A surface that mixes exposed nonpolar side chains with neutral polar groups sets a binder two tasks: it must cover the greasy patches closely, and it must offer hydrogen-bond partners to the polar groups it shields from water. The site considered here, on 50S ribosomal protein L21 from Candidatus Legionella polyplacis, was of this kind. Its strands displayed V4, L39, L40, F42 and I49 near the polar N2, Q11 and S13, with N45, N51 and P52 in neighboring loops.

Target sequence: MNAVILLGGKQYSIKIGDLLIVELLSVKIKKELNIKDVLLIFDNNKCLIGNPFVQNSFVKIKILEHLKHDKITVLKFKRRKHYIKRFGHRQCCTKIQVLDINYNNS

Starting nanobody, numbered sequentially rather than by an antibody scheme: QVQLAESGGGLVQAGGSLRLSCAASGRDFDPIALGWFRQAPGKERDFVAGIVFVDGETYYADSVKGRFTITRDNYKNTLYLQMDSLKPEDTAVYYCKGLFLNRRSGRPPAVWGQGTLVTVSS

Predicted starting complex, target first:
Amino acid sequence: MNAVILLGGKQYSIKIGDLLIVELLSVKIKKELNIKDVLLIFDNNKCLIGNPFVQNSFVKIKILEHLKHDKITVLKFKRRKHYIKRFGHRQCCTKIQVLDINYNNS
Amino acid sequence: QVQLAESGGGLVQAGGSLRLSCAASGRDFDPIALGWFRQAPGKERDFVAGIVFVDGETYYADSVKGRFTITRDNYKNTLYLQMDSLKPEDTAVYYCKGLFLNRRSGRPPAVWGQGTLVTVSS
Repeated sequence: MNAVILLGGKQYSIKIGDLLIVELLSVKIKKELNIKDVLLIFDNNKCLIGNPFVQNSFVKIKILEHLKHDKITVLKFKRRKHYIKRFGHRQCCTKIQVLDINYNNS
Repeated sequence: QVQLAESGGGLVQAGGSLRLSCAASGRDFDPIALGWFRQAPGKERDFVAGIVFVDGETYYADSVKGRFTITRDNYKNTLYLQMDSLKPEDTAVYYCKGLFLNRRSGRPPAVWGQGTLVTVSS
């Protein structure tokens, strides 16, 4: 069983048990949340496509930690490319675990 | 606004093959998923096969696994359904359905195509 969720303006394709890094969520570590912005669910010969979201569905997640995404850390530029800089930017993010995908099969 | 156009349907003998096309057109959208559904006379519209764009994963109904294959042409924004070893039970109107993200509104419209008839004679 797989789902695509919209979380923090980004799409994530997920399965039960997945560990993933998402954009920072303002939620305490160890909290569980139900994400209702479920764009689609694929389950055993069924594909539920939302319009825009699959009704009566949710994805349960657990907040594991908040961390600063390392950085693309733009490496030092060659001389010629010194004029094109990308700053090392620590992006705050949240590690989550997918606990359940639930929908009303009607 | 996104539109989907199916083509490639027709009459074929059992054991034969067809290739359906679903062409997506429109501006200012990102595809989330595209899929094929089919509706036989007197039945509900059933999932056949689909692709999720964020990871490229494909999904097939058990009744078509090993016989049907999804491919895509990102250059033409076209999804294909190659249907091999066709059976009379595959007779249906085949619909393309897409879920897209509108870059301006952020709302993901779901869009159906018009359908293309596939008839498999015994």

All structures and effects on binding were computed from modelled complexes, and none was measured. Each variant was made from, and compared with, the best design so far, called the parent.

## Variant 1: I32F

Binder I32, in CDR1, lay against target Q11 and L39. The substitution I32F was predicted to weaken the interaction. No reliable pose emerged, so the new contacts were unknown, but a rigid aromatic ring may have been too bulky for the space isoleucine filled. The starting design remained the parent.

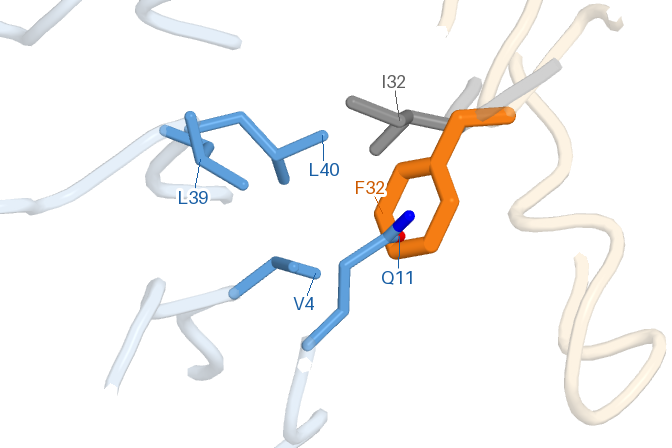
I32F laid onto the parent's pose near target V4, Q11, L39 and L40, with the old side chain gray, the new one orange and target residues blue. Here and below, any dashes link polar atoms that lie close in one sampled model; only those that persist from model to model count as bonds in the text.

## Variant 2: D55Y and Y59M

In the binder's CDR2, D55 hydrogen-bonded to target S13, while Y59 hydrogen-bonded to target N2 and rested on N2 and F42. In the modelled complex, the D55Y/Y59M variant bound less favorably than the parent and was discarded. Its placement was uncertain. Losing either the carboxylate or the phenol ring could have been responsible.

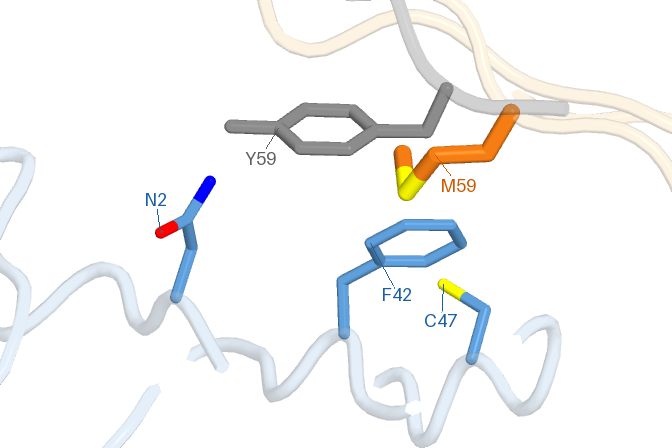
Y59M with target N2, F42 and C47.

## Variant 3: A33W and V54Y

Binder A33 in CDR1 grazed target L40, and binder V54 in CDR2 grazed target Q11 and S13. With A33W and V54Y, predicted binding got worse, and the parent was kept. The model could not dock this variant with confidence. A light contact need not imply spare room, and either large ring may have crowded the strands.

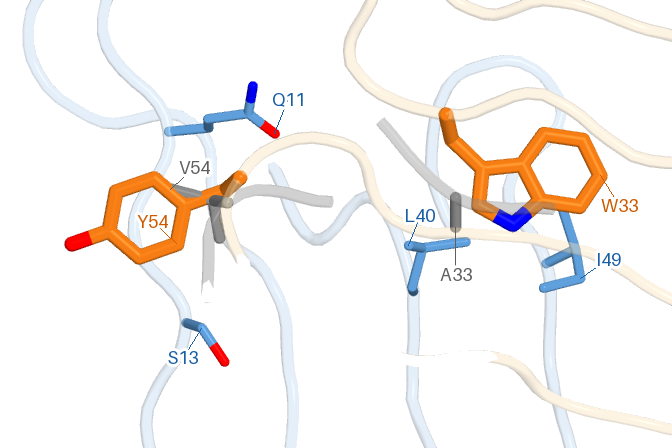
A33W and V54Y with target Q11, S13, L40 and I49.

## Variant 4: D55T

D55T altered only the binder's hydrogen-bond partner for target S13. Computed engagement of the target was reduced, and the substitution was dropped. No dependable pose was found. Threonine can also form hydrogen bonds, but its shorter, uncharged, branched side chain probably could not stand in for a carboxylate accepting a bond from the serine hydroxyl.

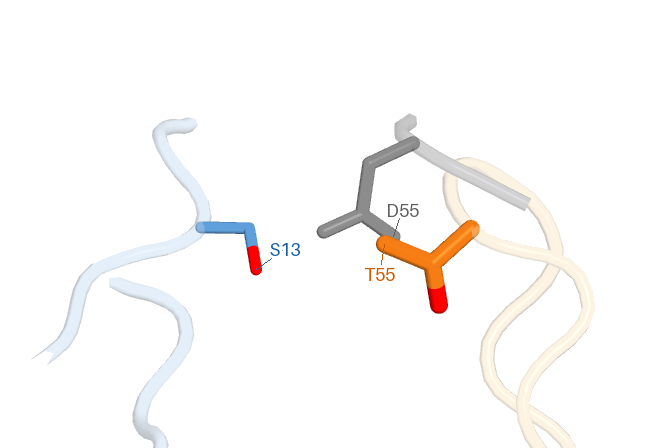
D55T with target S13.

## Variant 5: V54I and E57K

Both substitutions fell in the binder's CDR2, where V54 only brushed target Q11 and S13 and E57 made no lasting contact. The variant's affinity was estimated to be higher than the parent's, and it became the new parent.

I54 now settled against target Q11, Y12 and S13, and K57 lightly touched target N2. One extra carbon plausibly let position 54 reach the strand while keeping its branched shape, although the charge reversal at 57 could equally have contributed.

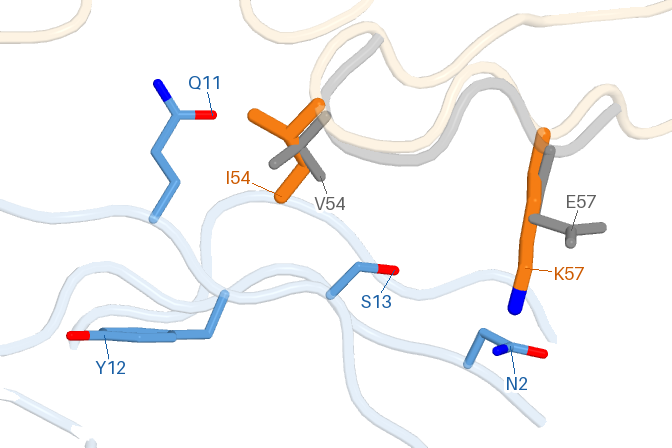
V54I and E57K with target N2, Q11, Y12 and S13.

## Variant 6: Y59N and A110H

Binder Y59 lay on target N2 and F42, and binder A110, in CDR3, lay on target N51. Together, Y59N and A110H left the predicted interaction about the same, so the parent stood.

N59 retained only F42, whereas H110 contacted target I49 and N51 and hydrogen-bonded to the backbone of target G50. Nearby, binder I32 traded target Q11 for V4, binder L99 traded target L39 for L40, and binder P108 lost L39. Gains and losses may have cancelled.

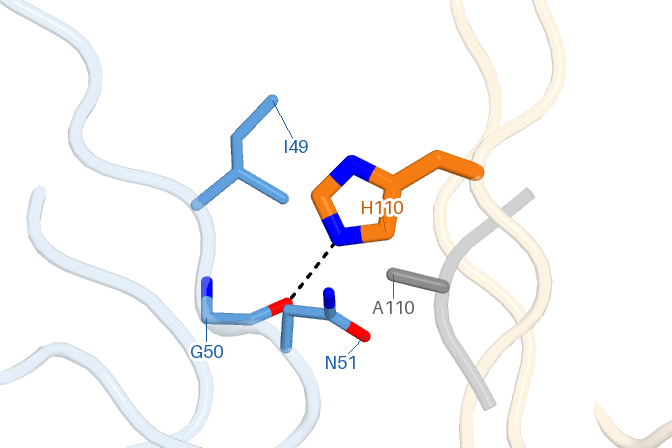
A110H with target I49, G50 and N51.

## Variant 7: G106R and A110R

In the binder's CDR3, G106 skimmed target L6 and A110 touched target N51. In the modelled complex, the double arginine variant bound more favorably than the parent, and both substitutions were carried forward.

The contacts did not explain the gain. R106 had no persistent partner, R110 still lay on N51, and binder P108 lost target L39. A change in loop conformation or charge was possible.

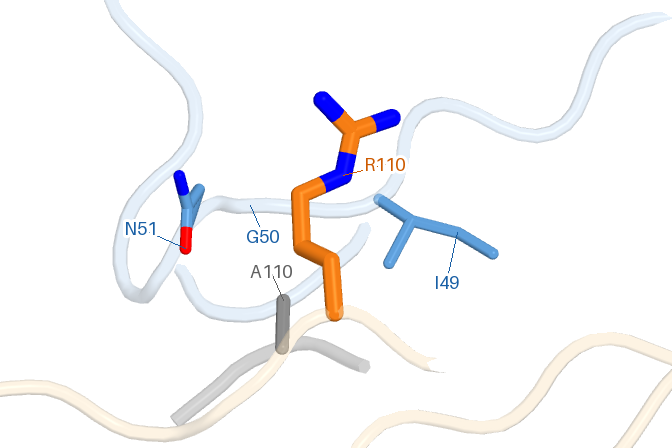
A110R with target I49, G50 and N51.

## Variant 8: D55G and R110S

D55G removed the binder side chain bonded to target S13, and R110S shortened the one resting on target N51. Predicted binding got far worse, and neither was kept. The complex had no well-defined pose. Losing the S13 bond was a likely factor, given the result with D55T, but glycine's flexibility or the serine at 110 could have added to the damage.

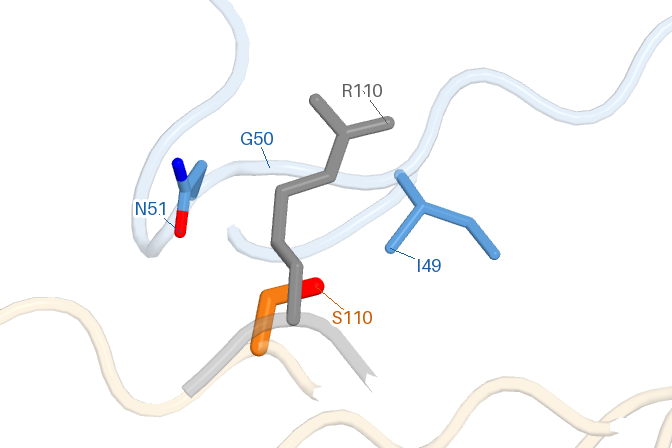
R110S with target I49, G50 and N51.

## Variant 9: L34M and P109E

Neither binder L34 in CDR1 nor binder P109 in CDR3 made steady contact with the target. With L34M and P109E, computed engagement was comparable to the parent's, and the variant was not adopted.

M34 stayed clear of the target, and E109 just reached target P52. Binder K97, however, gained hydrogen bonds to target N51 and the backbone of target I49, and binder L99 gained P52. Removing the proline may have let CDR3 adjust. Perhaps offsetting this, binder F37 lost target C47 and binder V52 lost target F42.

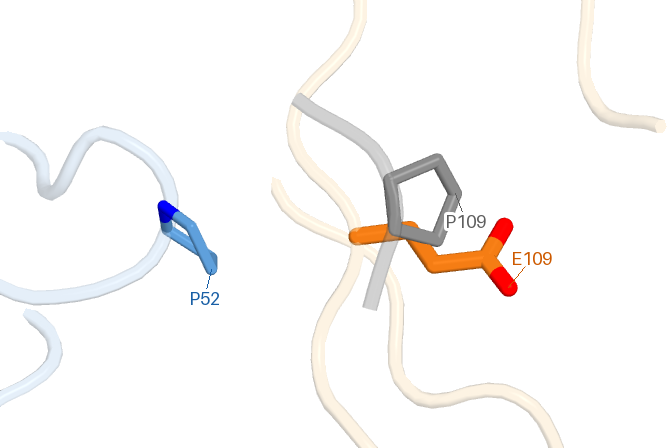
P109E with target P52, showing the old binder laid onto the new pose.

## Variant 10: I54V and R110A

These substitutions restored the binder's original residues where I54 covered target Q11, Y12 and S13 and R110 met target N51. Affinity was estimated to be close to that of the parent, which was retained.

V54 kept only Q11, and A110 lightly touched target I49, G50 and N51. Unless the reversions offset each other, neither larger side chain was essential, which suggested that K57 or R106 had contributed to the earlier gains.

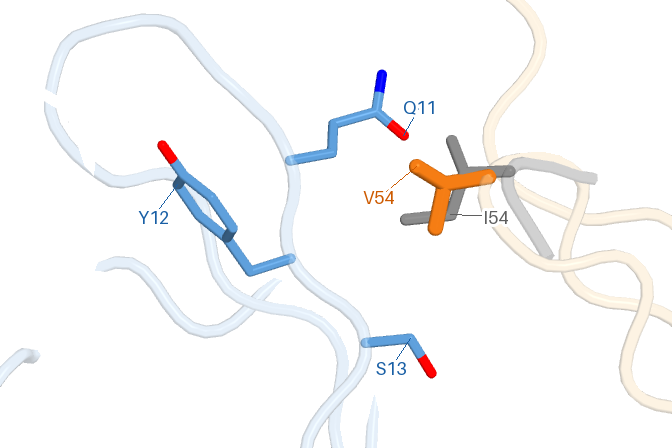
I54V with target Q11, Y12 and S13.

## Variant 11: I32L and I54Y

Binder I32 sat against target Q11 and L39, and binder I54 against target Q11, Y12 and S13. The I32L/I54Y pair was predicted to weaken the interaction greatly and was rejected. No trustworthy pose was obtained. Tyrosine at 54 had now appeared in both this variant and variant 3, making its bulk a suspect, but leucine's different branching at 32 could also have disturbed the fit.

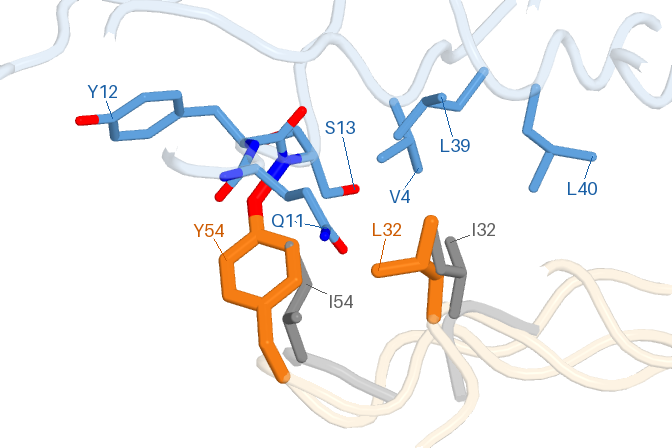
I54Y and I32L with target V4, Q11, Y12, S13, L39 and L40.

## Variant 12: Y59A and L99V

Binder Y59 covered target N2 and F42, while binder L99, in CDR3, nestled among target L39, L40 and I49. In the model, the Y59A/L99V variant bound far less favorably, so the parent was unchanged. Its orientation could not be resolved. Both substitutions shortened side chains that covered nonpolar surface, and either might have left a costly gap.

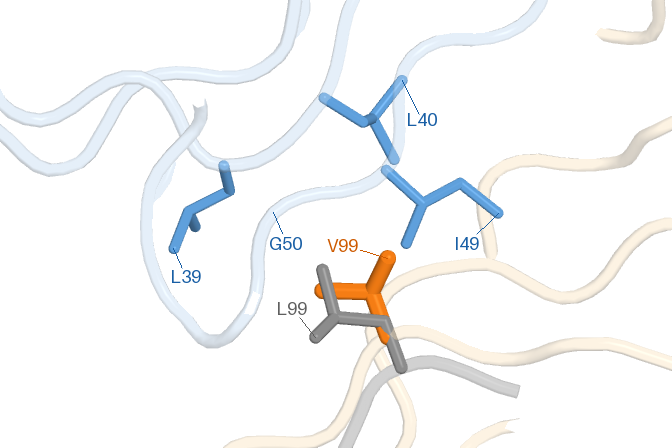
L99V with target L39, L40, I49 and G50.

## Variant 13: I54T and Y59V

I54T put a hydroxyl into the binder side chain lying along target Q11, Y12 and S13, and Y59V removed the binder ring beside target N2 and F42. Predicted binding fell sharply, and the variant was set aside. Again the pose was uncertain. Because similarly sized valine had been tolerated at 54, threonine's polarity was one possible cause; poorer coverage of F42 was another.

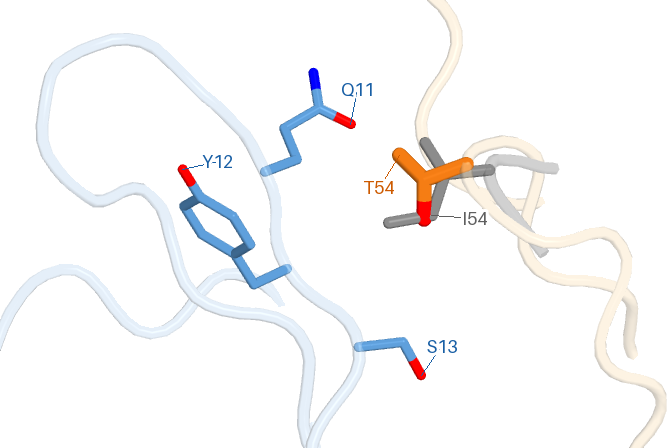
I54T with target Q11, Y12 and S13.

## Variant 14: P109E and R110A

Binder P109 had no stable target contact, and its neighbor R110 lay on target N51. With P109E and R110A, computed engagement improved, and this variant became the parent.

E109 grazed target P52, and A110 kept N51. As in variant 9, binder K97 gained hydrogen bonds to target N51 and the I49 backbone, binder L99 reached P52, and binder F37 lost target C47. The shared P109E probably caused this rearrangement, offering lysine's ammonium group to the target's carbonyl oxygens. Yet each substitution had previously appeared in a neutral variant, so the gain belonged to the pair.

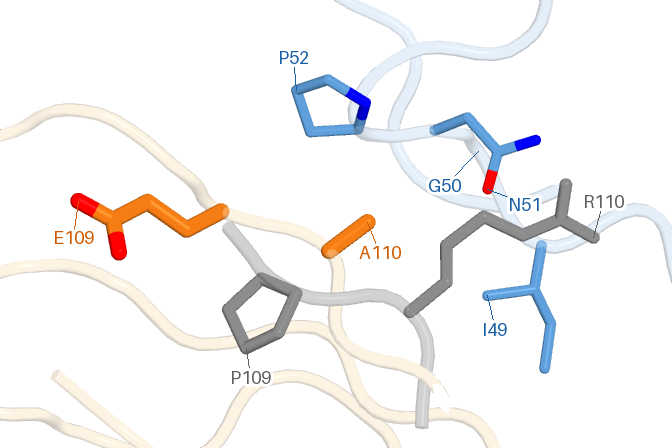
R110A and P109E with target I49, G50, N51 and P52.

## Variant 15: L99I and A110L

Binder L99 now contacted target L39, I49 and P52, and binder A110 contacted target N51. The L99I/A110L variant's affinity was estimated to be far lower than the parent's, and it was discarded.

I99 touched target L40 and I49 but neither L39 nor P52, while L110 spread over target G50, N51 and P52. Binder K97 lost its hydrogen bonds to N51 and the I49 backbone. Either altered branching at 99 or nonpolar bulk at 110 may have displaced CDR3, with the lost bonds outweighing the added packing.

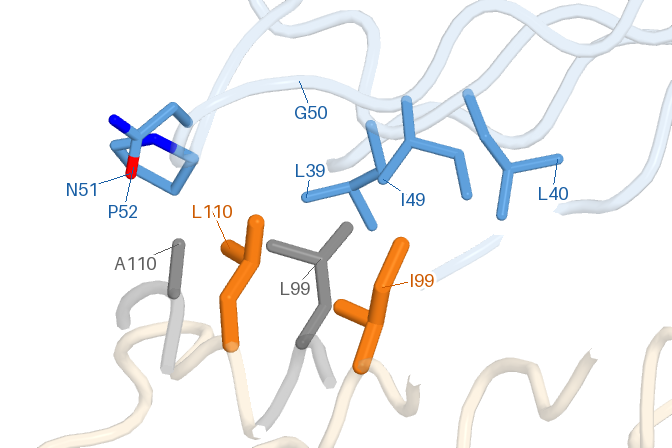
L99I and A110L with target L39, L40, I49, G50, N51 and P52.

## Variant 16: I54L and A110R

Binder I54 spanned target Q11, Y12 and S13, and binder A110 met target N51. I54L with A110R was predicted to weaken the interaction, and the parent was kept.

R110 hydrogen-bonded to N51 and packed against it and target P52, but L54 lost Q11, and binder V52 lost target V4. Since arginine at 110 had served in an earlier parent, leucine's fit in CDR2 was the likelier problem, though this was not tested alone.

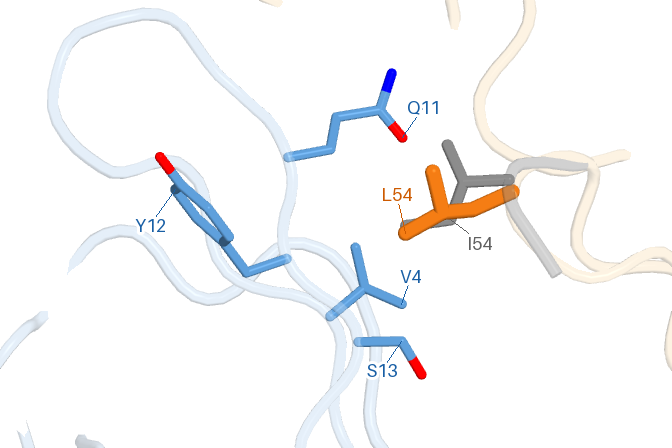
I54L with target V4, Q11, Y12 and S13.

## Variant 17: L101M

Binder L101, in CDR3, made only glancing contact with target Q11. In the modelled complex, the L101M variant bound more favorably and replaced the parent.

M101 packed against target L6. As the sole substitution, it could be credited with the gain. Methionine's longer, unbranched and flexible side chain probably reached a nonpolar patch that leucine had missed.

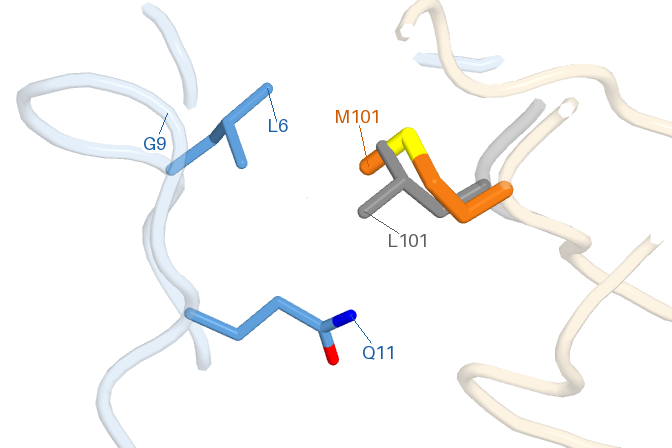
L101M with target L6, G9 and Q11.

## Variant 18: A33T and D55L

Binder A33 only skimmed target L40, and binder D55 hydrogen-bonded to target S13. With A33T and D55L, predicted binding got worse, and neither was retained.

T33 packed against target L40 and I49, while L55 touched S13 but could not hydrogen-bond to its hydroxyl. Binder F47, V52 and I54 lost target F42, V4 and S13, respectively. The missing polar bond was a plausible cause, consistent with every other replacement of D55, although T33 may also have shifted the binder.

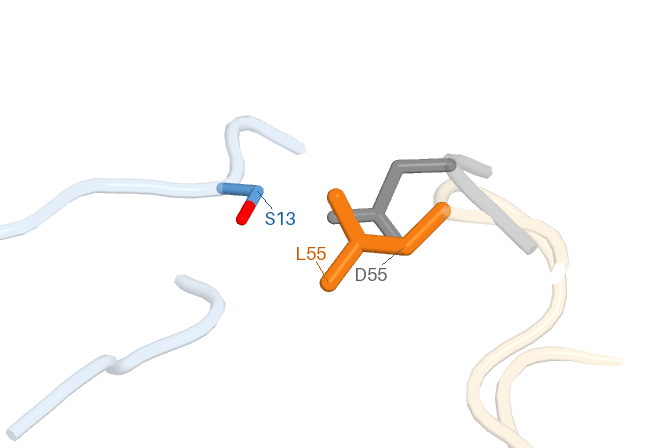
D55L with target S13.

## What the predictions favored

The best design was variant 17, carrying V54I, E57K, L101M, G106R and P109E, with position 110 back at alanine. Its modelled interface was confident, and its predicted binding was far better than that of the starting nanobody.

Final sequence: QVQLAESGGGLVQAGGSLRLSCAASGRDFDPIALGWFRQAPGKERDFVAGIVFIDGKTYYADSVKGRFTITRDNYKNTLYLQMDSLKPEDTAVYYCKGLFMNRRSRRPEAVWGQGTLVTVSS

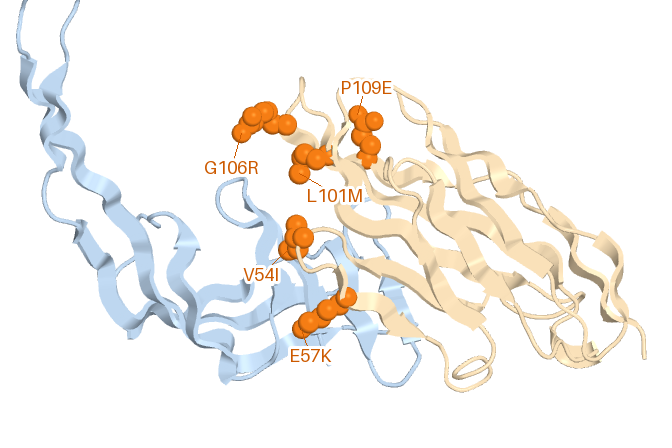
The final complex, with the target pale blue, the binder pale orange and side chains that differ from the start shown as orange spheres.

The predictions favored closely fitted nonpolar side chains over the target's strands: binder I32 on Q11 and L39, L99 on L39, I49 and P52, M101 on L6, and isoleucine or valine at 54 beside Q11. Binder F37 covered target I49, binder F47 and Y59 covered target F42, binder V52 met target V4 and L40, and binder P108 lay on target L6, L39, P52 and F53. Of these, F37, F47, V52 and P108 were never varied.

The favored polar contacts were binder D55 to target S13, the untested binder D62 to target N45, and binder K97 to target N51 and the backbone of I49 and G50. The lysine's bonds appeared when glutamate replaced proline at 109. Position 110 tolerated alanine, arginine or histidine, depending on context, while K57 and R106 were retained without a clear structural explanation.

The predictions argued most directly against replacing binder D55 or putting phenylalanine at 32. Paired substitutions also cast doubt on large rings at 33 or 54, threonine or leucine at 54, alanine or valine at 59, β-branched residues at 99, and added packing that came at the expense of the hydrogen bonds made by D55 or K97.